Editing a nanobody against an SH3 domain-containing protein

The target is an SH3 domain-containing protein from Cyanobacteriota, possibly a single domain of it: MKRQTLHPFLTTTLATILFGLTATRLLADPISITSDFSAPVTRSGQSGGAVDSNDCGFVPSAPQEVIQVSERMNYLRMSVESEGENPTLLVKGPNGRFCILADSGDGASMSGVWMPGTYEVYVGDEQGQNHQYTLRLSTQQ

The starting nanobody, numbered sequentially along its chain: QVQLVESGGGLVQAGGSLRLSCAASGFTVSDSQMAWYRQAPGKEREWVAAIGSRSGKTKYADSVKGRFTISRDNAKNTVYLQMNSLKPEDTAVYYCYVAGHSFYWGQGTQVTVSA

All structures and binding outcomes here are computer predictions, not measurements.

Q: What does G52R do in the binder's CDR2?

A: Computed binding goes up. Gly52 only grazes target Asp103, whereas arginine packs against target Leu101 and Asp103, hydrogen-bonds to the Ala102 backbone and forms a salt bridge with Glu126. Binder Arg54 also pairs with target Asp106. A long, positive side chain seems to suit this acidic patch, and G52R enters the parent sequence.

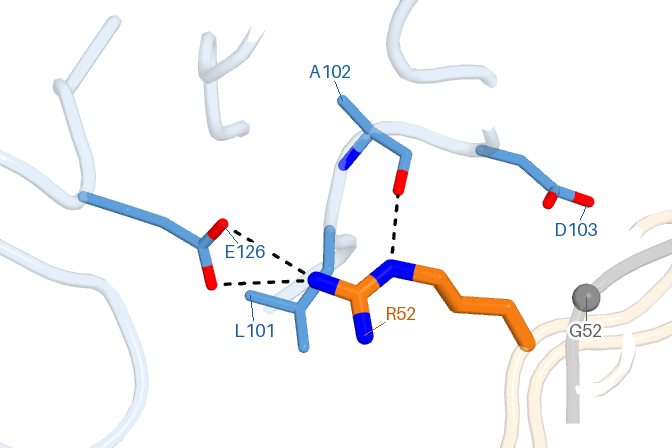
G52R with the old side chain gray, the new one orange, and target Leu101, Ala102, Asp103 and Glu126 blue. Each close-up shows one of several predicted models, with close polar atoms joined by dashes; only those that persist from model to model count as bonds in the text.

Q: How does G100F fare in CDR3?

A: Predicted binding is about the same, so the parent sequence stands. Gly100's backbone hydrogen bond with target Ser111 is lost, while binder His101 gains packing against target Gly112, perhaps compensating.

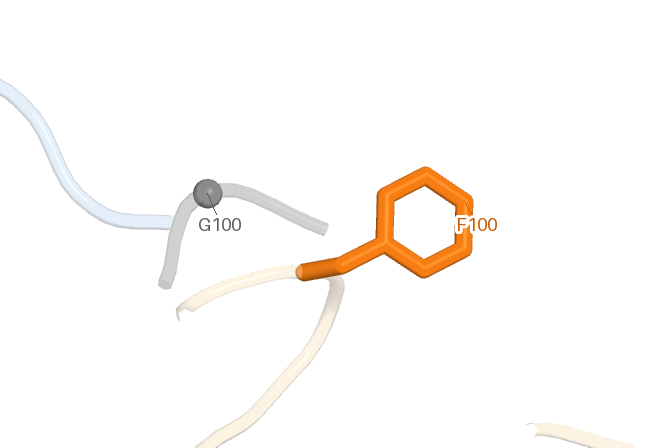
G100F, with the old binder laid onto the new pose.

Q: What about H101S, next door?

A: Computed binding rises sharply, and the edit is kept. Serine gives up histidine's backbone bond with target Ser111, but binder Gly100 gains a hydrogen bond to that residue and Phe103 packs against it. Binder Tyr37 also settles against target Asp55. The smaller side chain may let its neighbours fit better.

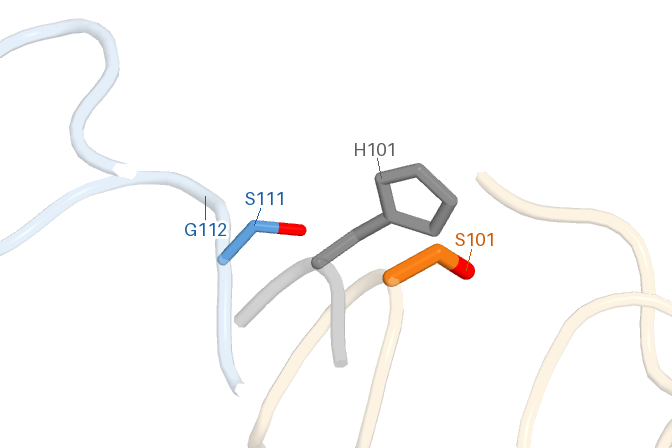
H101S beside target Ser111 and Gly112.

Q: What follows from A99P in CDR3?

A: It is predicted to weaken binding greatly and is dropped. Alanine rests against target Ile100, which proline only brushes. Binder Tyr97 and Gly100 lose bonds to the backbones of target Cys99 and Ser111, respectively, suggesting that proline's rigid ring disturbs this loop arrangement.

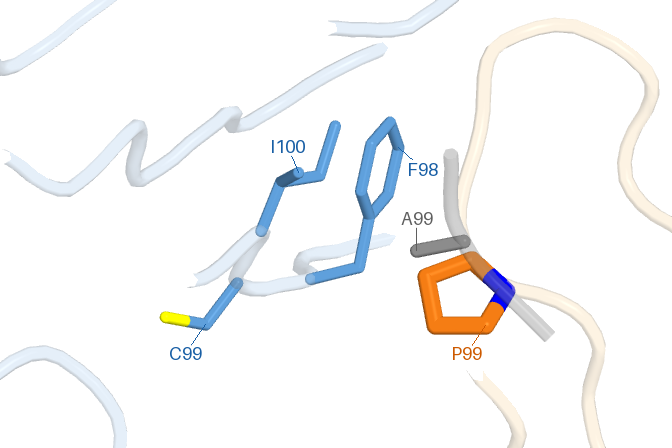
A99P beside target Phe98, Cys99 and Ile100.

Q: How does R54K+K57R+G100I compare with the parent sequence?

A: Computed binding falls steeply, and none is kept. Lys54 preserves the salt bridge to target Asp106, and Arg57 makes only glancing contacts. Ile100 loses glycine's hydrogen bonds to target Ser111, though this round alone cannot apportion the blame.

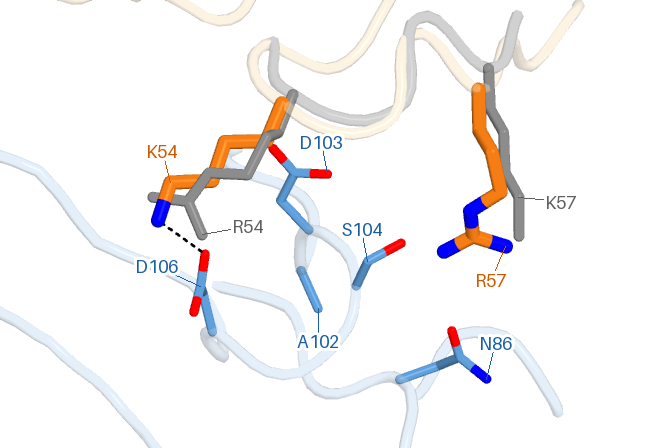
R54K and K57R with target Asn86, Ala102, Asp103, Ser104 and Asp106.

Q: And G100I alone?

A: It too is predicted to weaken binding greatly and is discarded. The bonds to target Ser111 vanish again, as does binder Ala99's packing against target Ile100. This edit could account for the previous drop; branched isoleucine probably resists a backbone shape that glycine adopts easily.

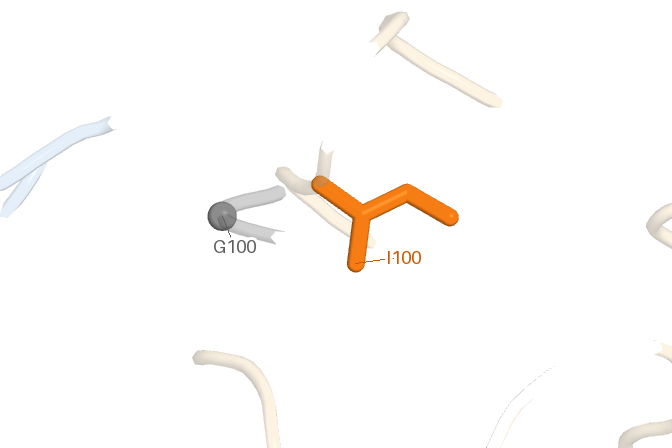
G100I, with the old binder overlaid on the new pose.

Q: What does Y97R do at the base of CDR3?

A: Computed binding drops a long way, so tyrosine stays. Arginine still lies against target Phe98, but its hydrogen bond goes to the backbone of target Arg97 instead of Cys99. Binder Tyr37 loses its hold on target Asp55. An aromatic ring may seat this face better than a flexible, charged chain.

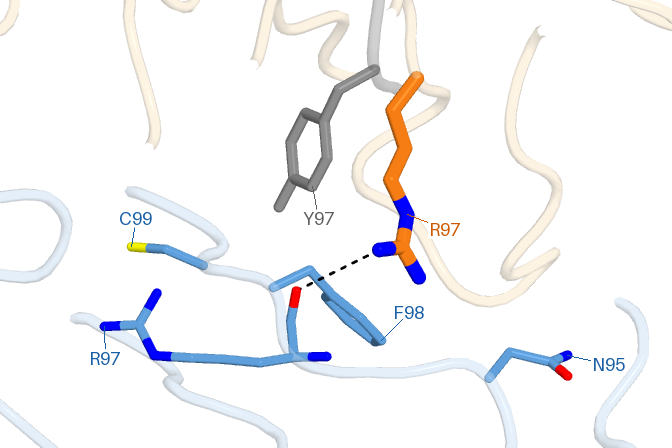
Y97R with target Asn95, Arg97, Phe98 and Cys99.

Q: What happens with G100Q?

A: Computed binding goes down, and glycine remains. Glutamine trades the bonds to target Ser111 for a backbone bond with Gly112, while binder Phe103 leaves target Phe98. The new bond apparently does not repay the rearrangement.

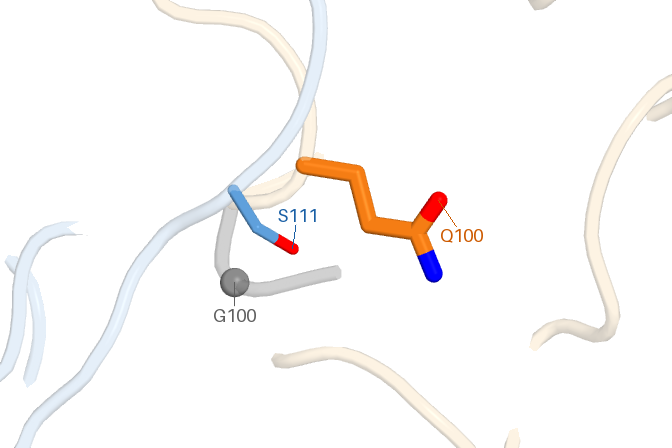
G100Q near target Ser111, with the old binder laid onto the new pose.

Q: How does S53A+S102G+F103P fare?

A: The trio is predicted to weaken binding and is set aside. Ala53 lacks the hydroxyl that bonds to target Asp103, and Gly102 has no lasting contact. Phe103's broad packing against target Phe98, Met110, Ser111, Val113 and Trp114 gives way to proline against Asn95 and Phe98. No single edit's effect is isolated.

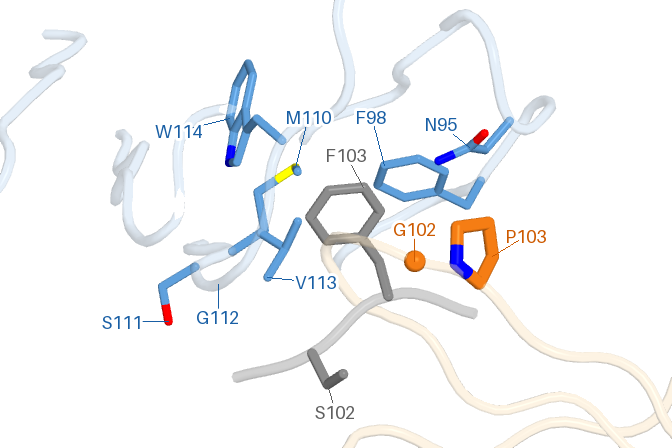
F103P and S102G with target Asn95, Phe98 and Met110 through Trp114.

Q: What comes of V98Y+S101E+F103A?

A: Computed binding falls far below that of the parent sequence, which stands. Tyr98 finds no steady partner, Glu101 meets target Gly112, and Ala103 retains only target Phe98 from phenylalanine's partners. Binder Gly100 also loses its bonds to target Ser111. Lost packing and backbone pairing may both contribute.

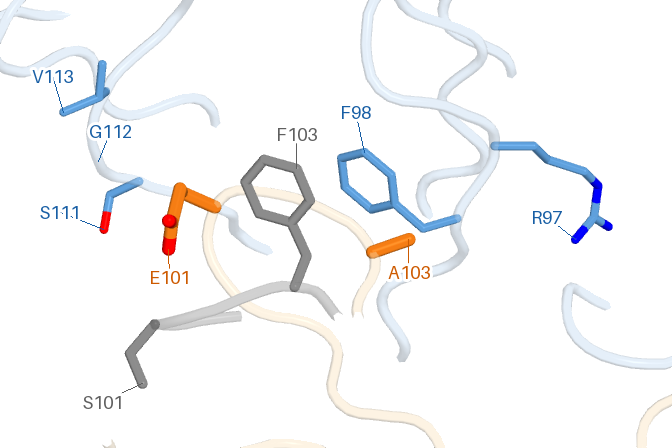
F103A and S101E with target Arg97, Phe98 and Ser111 through Val113, the old binder laid onto the new pose.

Q: What about R52V+R54K+F103P?

A: Together they are predicted to strengthen binding, and all enter the parent sequence. Val52 keeps the packing against target Leu101 and Asp103, while binder Lys57 takes over Arg52's links to target Ala102 and Glu126. Lys54 retains the salt bridge to target Asp106 and adds packing against Asp103. Pro103 covers less than phenylalanine, resting on target Asn95 and Phe98. The reorganized CDR2 may explain the gain, but the credit belongs to the set.

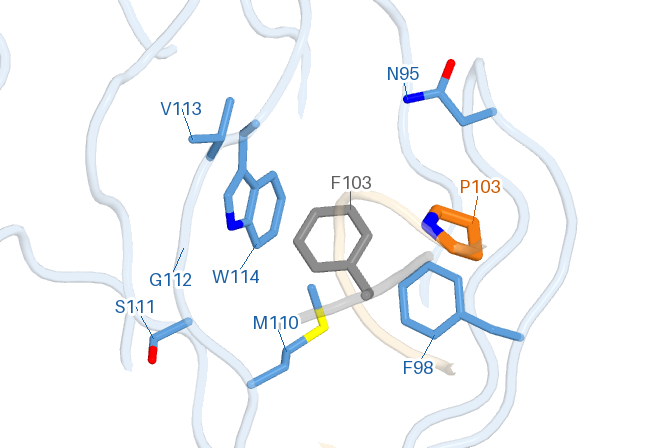
F103P with target Asn95, Phe98 and Met110 through Trp114.

Q: What does A50L do in CDR2?

A: Computed binding declines, so alanine stays. Leucine presses on target Leu101, which alanine hardly reaches, but binder Gln33 and Val52 lose their own packing there. The larger side chain seems to displace its neighbours.

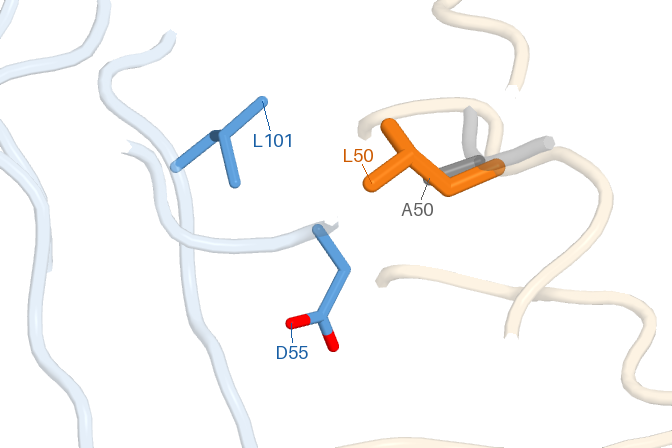
A50L with target Asp55 and Leu101.

Q: How does K54N compare?

A: It is predicted to weaken binding and is not kept. Neutral asparagine retains the backbone bond to target Asp103 but loses lysine's packing there and the salt bridge to Asp106. Length and positive charge both appear useful here.

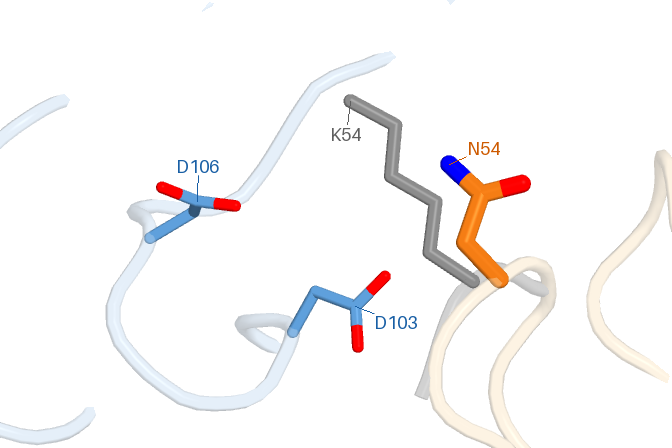
K54N with target Asp103 and Asp106.

Q: What results from V52Y+S101H+S102G?

A: Computed binding drops sharply, and the set is discarded. Tyr52 adds contact with target Ala102, but the pose shifts. In the parent sequence, Ser101 and Ser102 now both hydrogen-bond to the target's Val113 backbone, and Ser101 lies against target Trp114. Their replacements lose these contacts, which may matter, although tyrosine's bulk could also contribute.

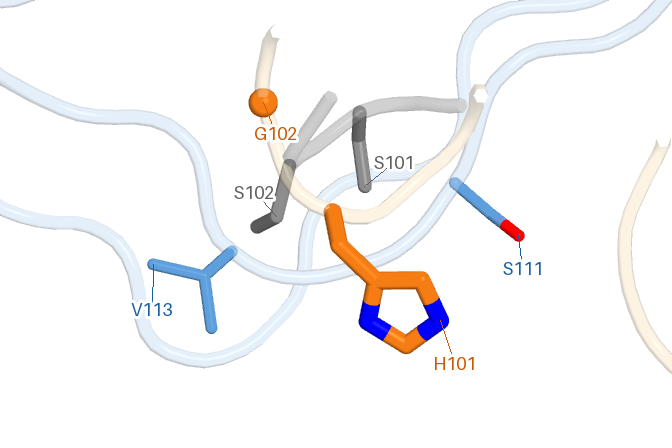
S101H and S102G with target Ser111 and Val113, the old binder laid onto the new pose.

Q: What does A99P do in the current parent sequence?

A: Predicted binding is essentially unchanged, and alanine stays. Proline packs more closely against target Phe98 and Ile100, while binder Tyr97 loses its bond to the target's Arg97 backbone. The bonds proline disrupted earlier are already absent, which may explain why it is now tolerated.

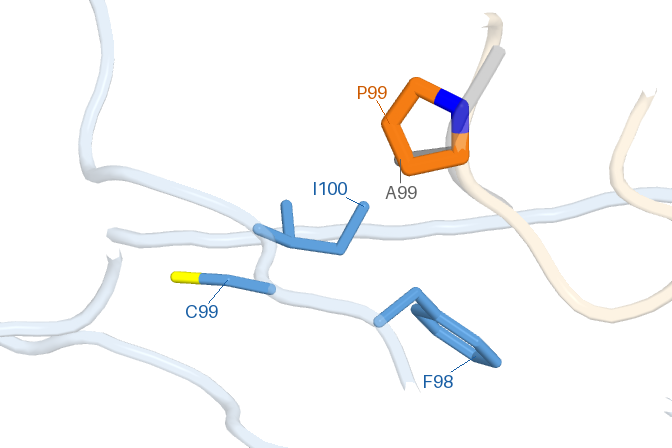
A99P with target Phe98, Cys99 and Ile100.

Q: And G100W?

A: Computed binding goes down, and the edit is dropped. Like glycine, tryptophan only skims target Phe98, Ile100 and Met110, adding a light touch on Ser111. Binder Ser55 loses packing against target Ser104, and binder Tyr97 its bond to target Arg97. The bulk seems to unsettle other contacts for little return.

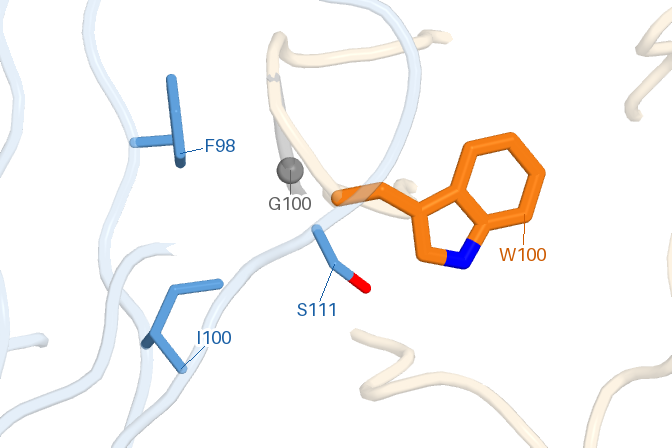
G100W with target Phe98, Ile100 and Ser111.

The best design overall comes from the R52V+R54K+F103P round. It carries G52V+R54K+H101S+F103P relative to the start and is predicted to bind far more strongly, with a confidently modelled interface.

Its sequence: QVQLVESGGGLVQAGGSLRLSCAASGFTVSDSQMAWYRQAPGKEREWVAAIVSKSGKTKYADSVKGRFTISRDNAKNTVYLQMNSLKPEDTAVYYCYVAGSSPYWGQGTQVTVSA

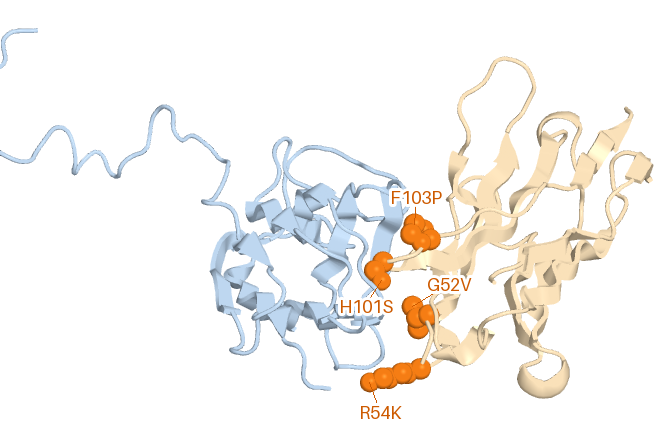
The final complex, with the target pale blue, the binder pale orange and side chains that differ from the start as orange spheres.

Against the target's acidic Asp103, Asp106 and Glu126, the predictions favor a CDR2 with positive charges and small hydrogen-bonding side chains. Binder Ser53 and Ser55 hold target Asp103, lysine or arginine at binder position 54 pairs with Asp106, and binder Lys57 reaches Glu126. Binder Val52 and Lys59 cover target Leu101, with position 50 best left small.

Along the target's strand, the models favor polar Gln33 bonding to the backbone of target Cys99 and Leu101, with the rings of binder Tyr97 and Pro103 against target Phe98. The binder's small, polar Ser101 and Ser102 engage the backbone of target Val113, and its framework aromatics Tyr37 and Trp47 meet target Asp55.

The predictions argue against leucine at binder position 50, asparagine at 54, arginine at 97 and histidine at 101. Proline at 99 is neutral at best, and no replacement tried improves on Gly100.